# Designing a minibinder against a Spirosoma response regulator receiver protein

The target is a response regulator receiver protein from Spirosoma.

Target sequence: MNTLPLFNSTTLPPLVLVLDDDEDDCFLLTHLVNELFSEQVSLVCTTNQADFLAQVASPEQALALIMLDYHLPLTTAEELICYIRAQADLQPVPVVVWSAQATPQQQQACLVNGASDYLAKQTGLGNLSAQLHQVFTRYILPLSGSSYR

Starting binder, the first template: QRRLRRRRARLAFYDFVYEFLSEDFDDFEEALEAAEARRGYWREAFPGDEEAFERLWGAFLEHLRERYERRKRRRRRQ

Modelled complex:
């Protein structure tokens, strides 16, 4: 049995940072993630680009995942993806784009510019919960335990 | 299994909130009246202690208040 420093890996949960200008989406995401993933994931949902960029510049916790709504009032997800990928310290952070309406062209443009995934926003809480479970399982859970592998 | 059943019952409350937020009321007073009409049902149905329910219900109502204040501000700017 190997003796490993287990206490370092569970002090603070990994951070998911979201940019979505819909305040109802942010309210629901915040409470749903707290209900389903307490102690495993911390989520901060920002409703404007300025607050989002402030969080990126000074994260309080280890930033593990960025989720971007595609349709934003002043910009597109493609522009923010380019900015994120230009930041050396953010290179390992997955970026998932999610959109209520998506064309194959929009999806391809995000992926070519460095998005890790592009997902259609689900309607209904059950479908949204399943989508969050799939995303966090793929991108967060291996990060939480990756140091022992 | 009890933990899973409790979680599913709490998710039913969040499903109510999700559907409620998809409705469009004329103002906060109407939204508050509609929400409060369902409070007793959800207090009974929500598993866990009463204090946890009251905190979540309070957060929901505060979100509704902020939603309709934002709508007022947008209308003035237009």
């Amino acid at each position: 049995m190997n003796t490993l420093p287990l206490f370092n890996s569970t002090t603070l949960p990994p951070l998911v940072l979201v940019l979505d200008d819909d305040e109802d989406d942010c309210f629901l995401l915040t409470h749903l993630v707290n209900e389903l993933f307490s102690e495993q994931v911390s989520l901060v949902c920002t409703t404007n680009q300025a607050d989002f960029l402030a969080q990126v510049a000074s994260p309080e916790q280890a930033l593990a995942l960025i989720m971007l709504d595609y349709h934003l009032p002043l910009t597109t997800a493609e522009e923010l993806i380019c900015y994120i990928r230009a930041q050396a310290d953010l290179q390992p952070v997955p970026v998932v784009v999610w959109s209520a309406q998506a064309t194959p062209q929009q999806q391809q443009a995000c992926l070519v510019n460095g998005a890790s995934d592009y997902l259609a926003k689900q309607t209904g809480l059950g479908n949204l919960s399943a989508q969050l479970h799939q995303v966090f399982t793929r991108y967060i859970l291996p990060l939480s335990g990756s140091s022992y592998r | 299994q009890r933990r899973l059943r409790r979680r599913r019952a709490r998710l039913a409350f969040y499903d109510f909130v999700y559907e409620f937020l998809s409705e469009d009321f004329d103002d906060f007073e109407e939204a508050l009246e509609a929400a409060e009409a369902r409070r007793g049902y959800w207090r009974e149905a929500f598993p866990g202690d009463e204090e946890a329910f009251e905190r979540l219900w309070g957060a929901f109502l505060e979100h509704l208040r902020e939603r309709y204040e934002r709508r007022k501000r947008r209308r003035r700017r237009q």

Every structure and binding outcome here is a computed prediction, with no affinity measurement behind it.

## 1. E33->R

What does reversing a charge on the binder's second helix with E33->R do?

The variant scores level with the template, which is kept. Neither side chain makes lasting contact with the target, which probably explains the tolerance.

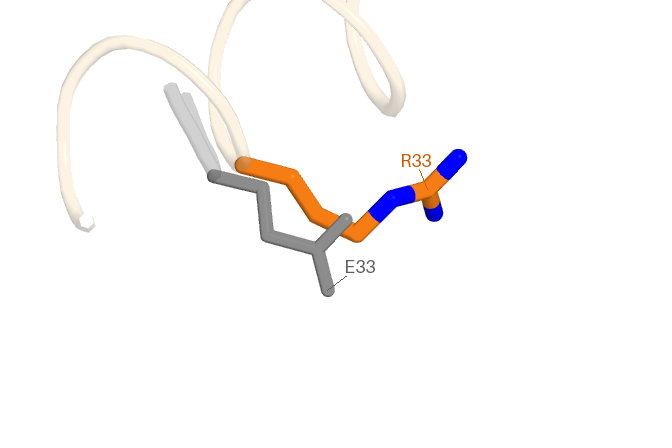
E33->R, with no target residue near enough to draw; close-ups show old side chains in gray, new ones in orange and target residues in blue. Each close-up shows one of several predicted models, with close polar atoms joined by dashes; the description keeps to bonds found in a majority of the models.

## 2. L11->Y/F60->Y

How does the binder fare with L11->Y/F60->Y, on its first and third helices?

It is predicted to bind far worse. Y11 keeps leucine's contact with target L36, reaches G126 and hydrogen-bonds to S129, while Y60, like F60, only grazes target F27. However, binder Y18 loses its hydrogen bond to the target's G124 backbone. A bulkier residue 11 may displace the helix, though neither change is tested alone.

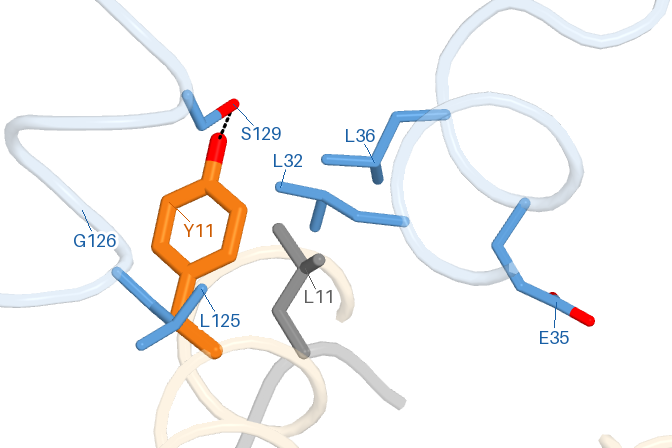
L11->Y beside target L32, E35, L36, L125, G126 and S129.

## 3. L11->A

What happens when L11->A shrinks this first-helix side chain?

By the model, the variant is much less likely to bind. Alanine cannot reach target L36 as leucine does, and binder Y18 again lets go of G124. Position 11 seems to need enough nonpolar length to cover the target's leucine.

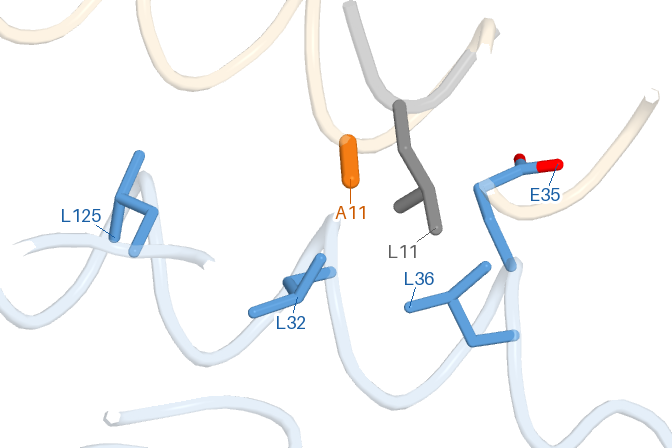
L11->A with target L32, E35, L36 and L125.

## 4. D15->E

Does lengthening an acid on the first helix with D15->E matter?

Predicted binding is about the same, so the template stays. Both residues rest against target L125, and the extra carbon appears easy to accommodate.

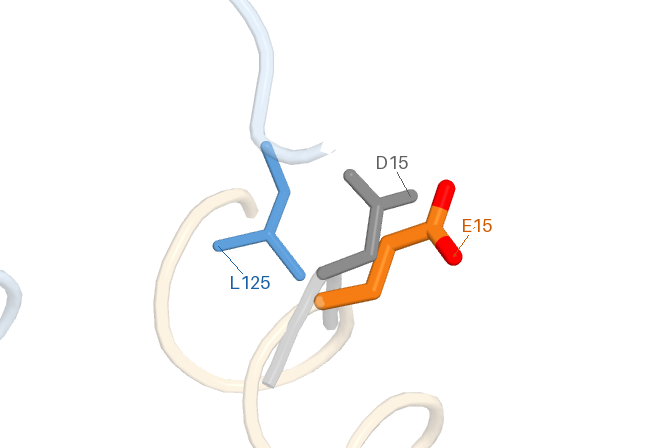
D15->E next to target L125.

## 5. D15->L

How does D15->L, a nonpolar residue at the same position, compare?

It scores far below the template. Leucine still touches target L125, seemingly a natural partner, but binder Y18 loses its packing and hydrogen bond with G124. Since both acids preserve that bond, a polar residue here may help position the helix.

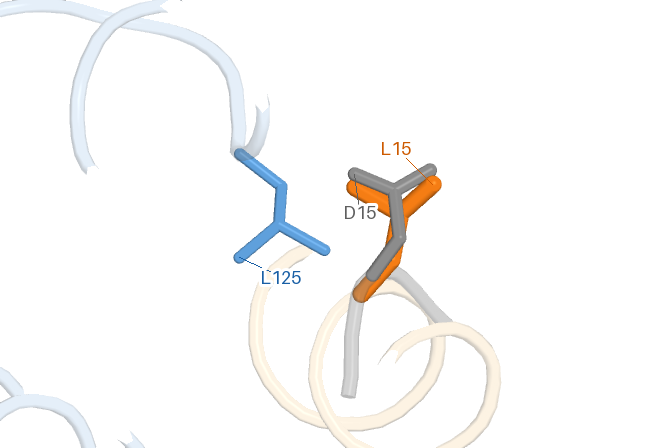
D15->L next to target L125.

## 6. Y18->Q/L21->N

What follows from placing two amides on the first helix with Y18->Q/L21->N?

The variant is greatly inferior by the score. Q18 touches target L28 and L125 but lacks tyrosine's bond to G124. N21 stays against target D24 and gives up L28. Both losses plausibly matter, although their shares cannot be separated.

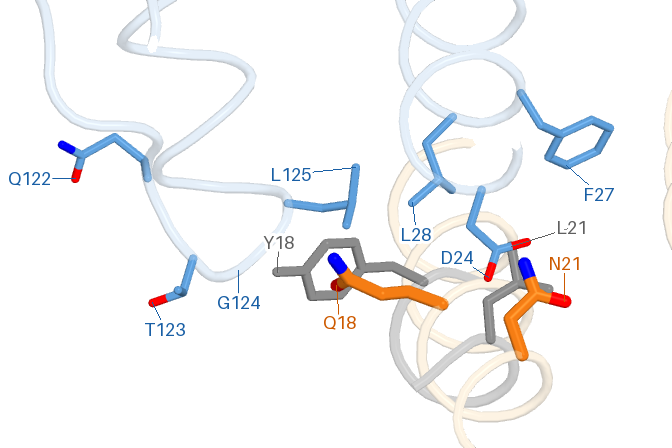
Y18->Q/L21->N among target D24, F27, L28 and Q122 through L125.

## 7. F60->I

What is the effect of F60->I, a branched side chain on the third helix?

The model makes binding much less likely. I60 sits against target F27, which phenylalanine only brushes, and binder L21 and A59 also reach it. Yet binder Y18 leaves G124. The helices may settle differently, trading that anchor for less useful contacts.

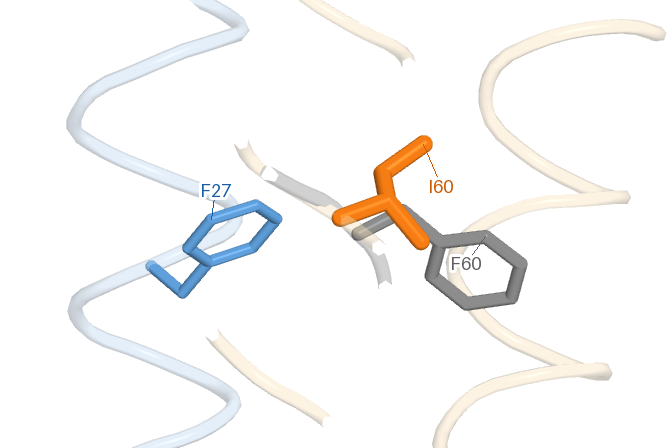
F60->I beside target F27.

## 8. L11->K

How does a positive charge on the first helix, from L11->K, affect the design?

The variant is predicted to bind much worse. Lysine abandons target L36 and only skims L125, and binder R7 loses L36 too. A charged tip probably suits this leucine-rich patch poorly.

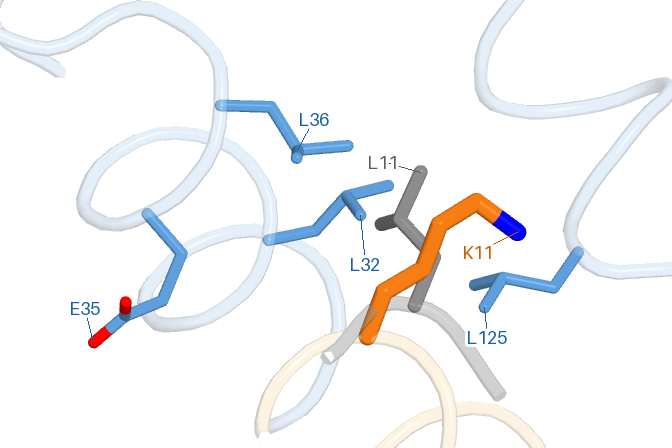
L11->K with target L32, E35, L36 and L125.

## 9. R7->H/Y14->L

What comes of putting two smaller residues on the first helix with R7->H/Y14->L?

This variant scores above the template and replaces it. H7 gives up arginine's contact with target L36 and lightly touches E35. L14 keeps tyrosine's contact with target H31, exchanging E35 and L125 for L32. On the binder's third helix, R55 gains a salt bridge to target E35, L56 meets E35, and A59 meets F27. Leucine may allow a closer fit, but the credit belongs to the pair.

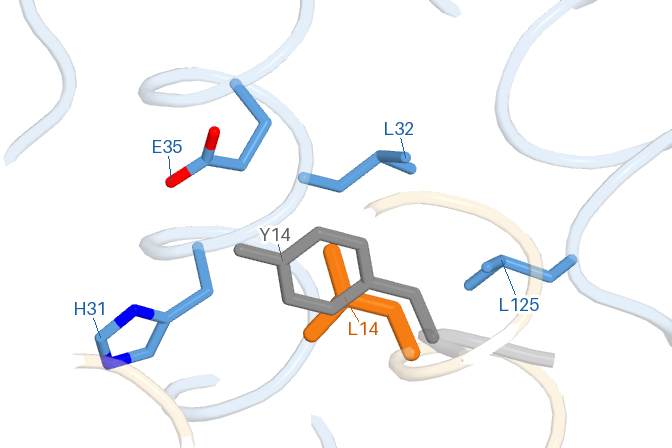
Y14->L with target H31, L32, E35 and L125.

## 10. V17->E/R67->Y

How does the new template respond to V17->E/R67->Y, on its first and third helices?

The variant is far less likely to bind, by the model, which cannot place it reliably. In the template, V17 lies against target F27 and L28, and R67 forms a salt bridge with target D24. Burying an acid and removing a charge pair could each hurt, but the new contacts are unknown.

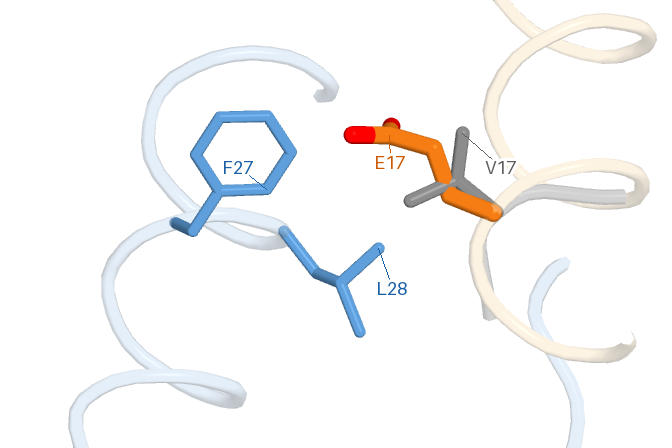
V17->E near target F27 and L28, with the variant overlaid on the template's pose.

## 11. A59->W/R70->N

What does A59->W/R70->N do on the third helix?

The result is inferior by the score. W59 extends alanine's contact with target F27 to H31, while N70 holds target E23 by a hydrogen bond instead of a salt bridge. Binder R55 and L56 lose target E35, although H7 and L11 engage it. Crowding, the lost charge or both may be responsible.

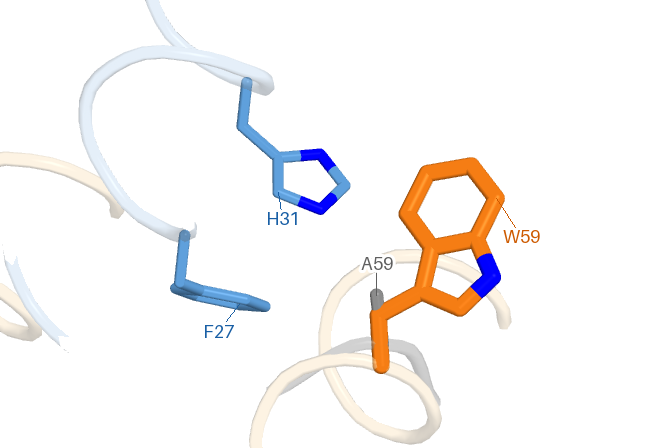
A59->W beside target F27 and H31.

## 12. V17->N/Y18->L

Where does V17->N/Y18->L, on the first helix, leave the design?

It is predicted to bind worse. N17 keeps target F27 but loses L28. L18 retains target L28 but has no hydroxyl to bond with G124. Together they seem to weaken both the nonpolar cover and the backbone anchor.

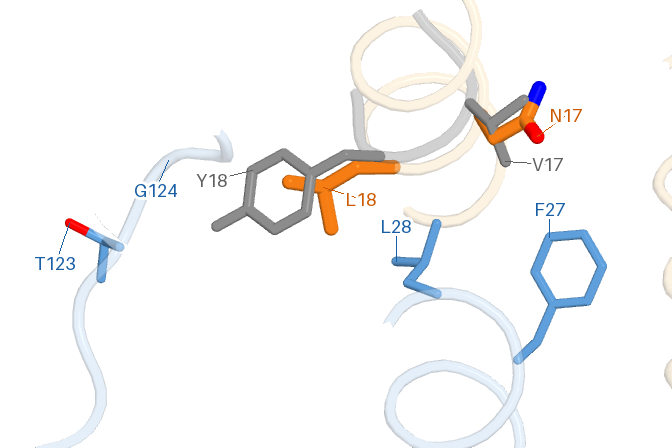
V17->N/Y18->L with target F27, L28, T123 and G124.

## 13. R70->F

How does an aromatic ring on the third helix, from R70->F, perform?

The variant scores below the template. Arginine lies along target E23 and forms a salt bridge, whereas phenylalanine hardly reaches it. With asparagine also appearing in an inferior variant, this acidic spot seems to favor a positive partner.

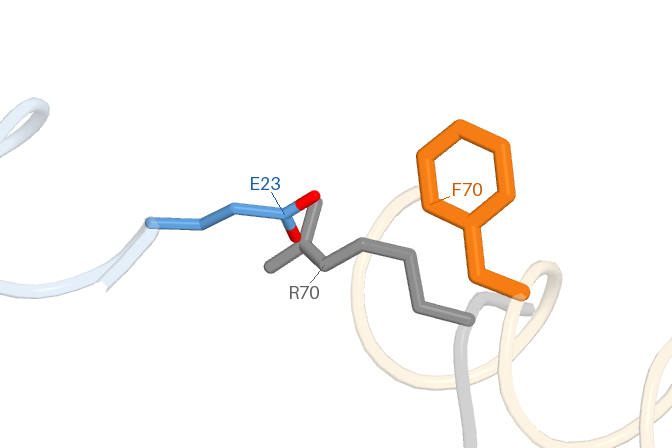
R70->F near target E23.

## 14. L11->M

What happens with L11->M, a flexible, unbranched side chain on the first helix?

The variant is predicted to bind better and becomes the template. Where leucine touches only target L36, methionine spans L32, E35 and L36. Binder H7 now hydrogen-bonds to target E35, while R55 and L56 release it and V17 leaves L28. Methionine probably supplies nonpolar reach without tyrosine's bulk or lysine's charge.

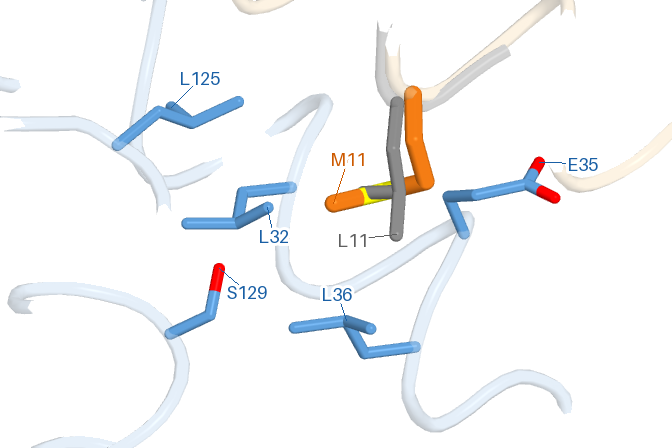
L11->M with target L32, E35, L36, L125 and S129.

## 15. R39->L

What does removing a charge from the second helix with R39->L do?

The variant is about as likely to bind, by the model, and is not adopted. Neither residue holds a contact with the target, consistent with this helix lying away from the interface.

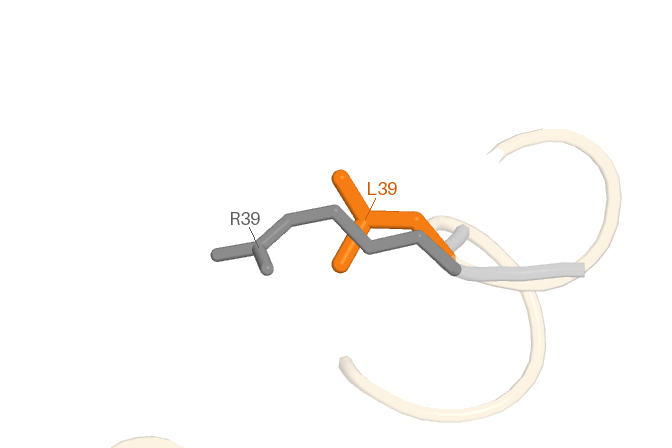
R39->L, with no target residue close enough to show.

## 16. L56->R/H63->Y

How does L56->R/H63->Y, on the third helix, compare with the template?

It is less likely to bind, by the model. R56 trades leucine's faint contact with target H31 for a salt bridge to E35. Y63 keeps histidine's contacts with target E23, D24 and F27 and adds backbone hydrogen bonds to both acids. However, binder H7 loses E35, and R10 loses its salt bridge there. R56 may compete for that acid, though the pairing leaves the cause uncertain.

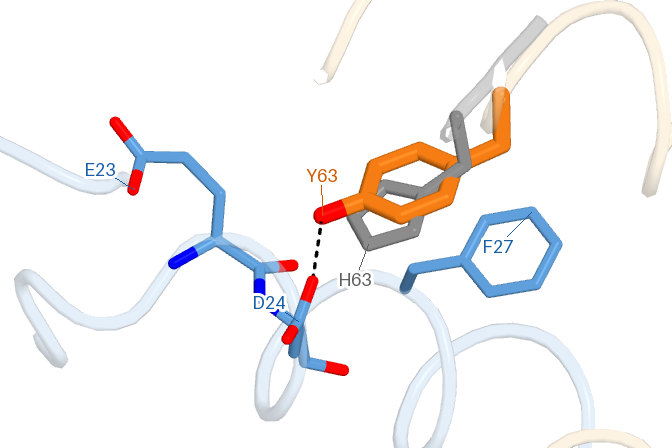
H63->Y with target E23, D24 and F27.

## 17. R39->L/E50->D

What is the effect of R39->L/E50->D, on the second and third helices?

Predicted binding is essentially unchanged, and the template stands. Neither position engages the target before or after, so there is probably little to gain or lose.

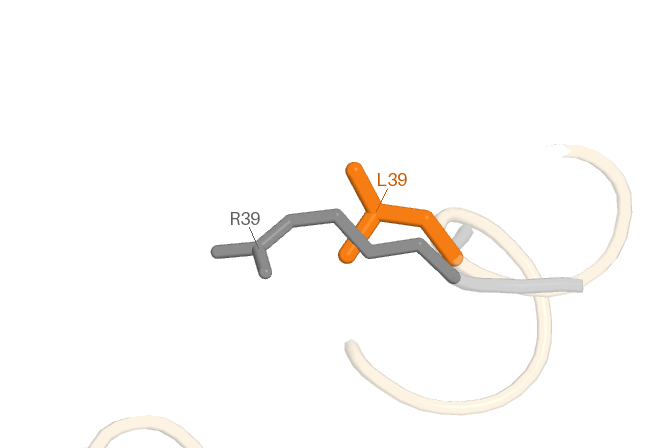
R39->L, with no target residue within drawing range.

## 18. A59->V/R67->H

How does the third helix take A59->V/R67->H?

The variant scores below the template. V59 touches target F27 just as alanine does. H67 replaces arginine's salt bridge to target D24 with a hydrogen bond and packing, while binder R70 picks up a bridge to D24 and H63 loses E23. Weaker charge pairing at 67 or extra bulk at 59 could explain the drop.

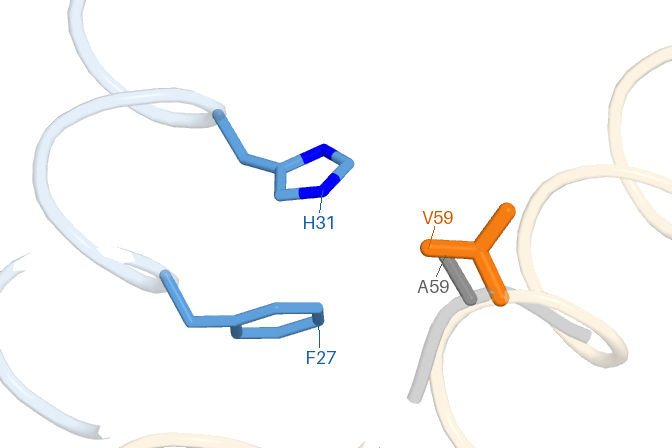
A59->V beside target F27 and H31.

## What this target wants from a binder

The best design comes from variant 14 and carries R7->H/L11->M/Y14->L. It is predicted to bind far better than the starting binder, with a confidently modelled interface.

Final sequence: QRRLRRHRARMAFLDFVYEFLSEDFDDFEEALEAAEARRGYWREAFPGDEEAFERLWGAFLEHLRERYERRKRRRRRQ

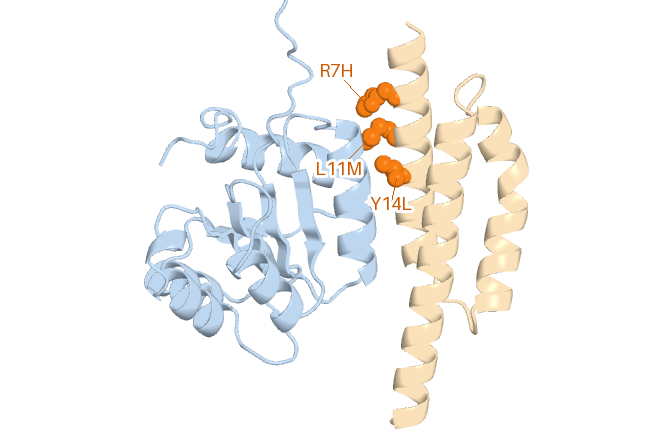
The final complex, with the target in pale blue, the binder in pale orange and side chains that differ from the start as orange spheres.

The predictions favor a first helix that covers the target's nonpolar surface: flexible M11 on L32 and L36, L14 on H31 and L32, V17 on F27, and L21 on L28. Binder Y18 adds a hydrogen bond to the target's G124 backbone, which many inferior variants lose. Binder position 15 accepts either acid beside target L125.

Around the target's acids, the predictions favor positive charges and hydrogen-bond donors: binder H7 and R10 at E35, H63 and R67 at D24, and R70 at E23. The best design also keeps a small A59 against target F27, although larger residues there are tested only in paired changes.

The predictions disfavor alanine or lysine at binder position 11, leucine at 15, isoleucine at 60 and phenylalanine at 70. Paired changes also caution against polar residues at 17 and 21 and against replacing Y18 or R67. The changes tried at 33, 39 and 50 make little difference, and added contacts can still accompany a worse prediction when existing anchors are lost.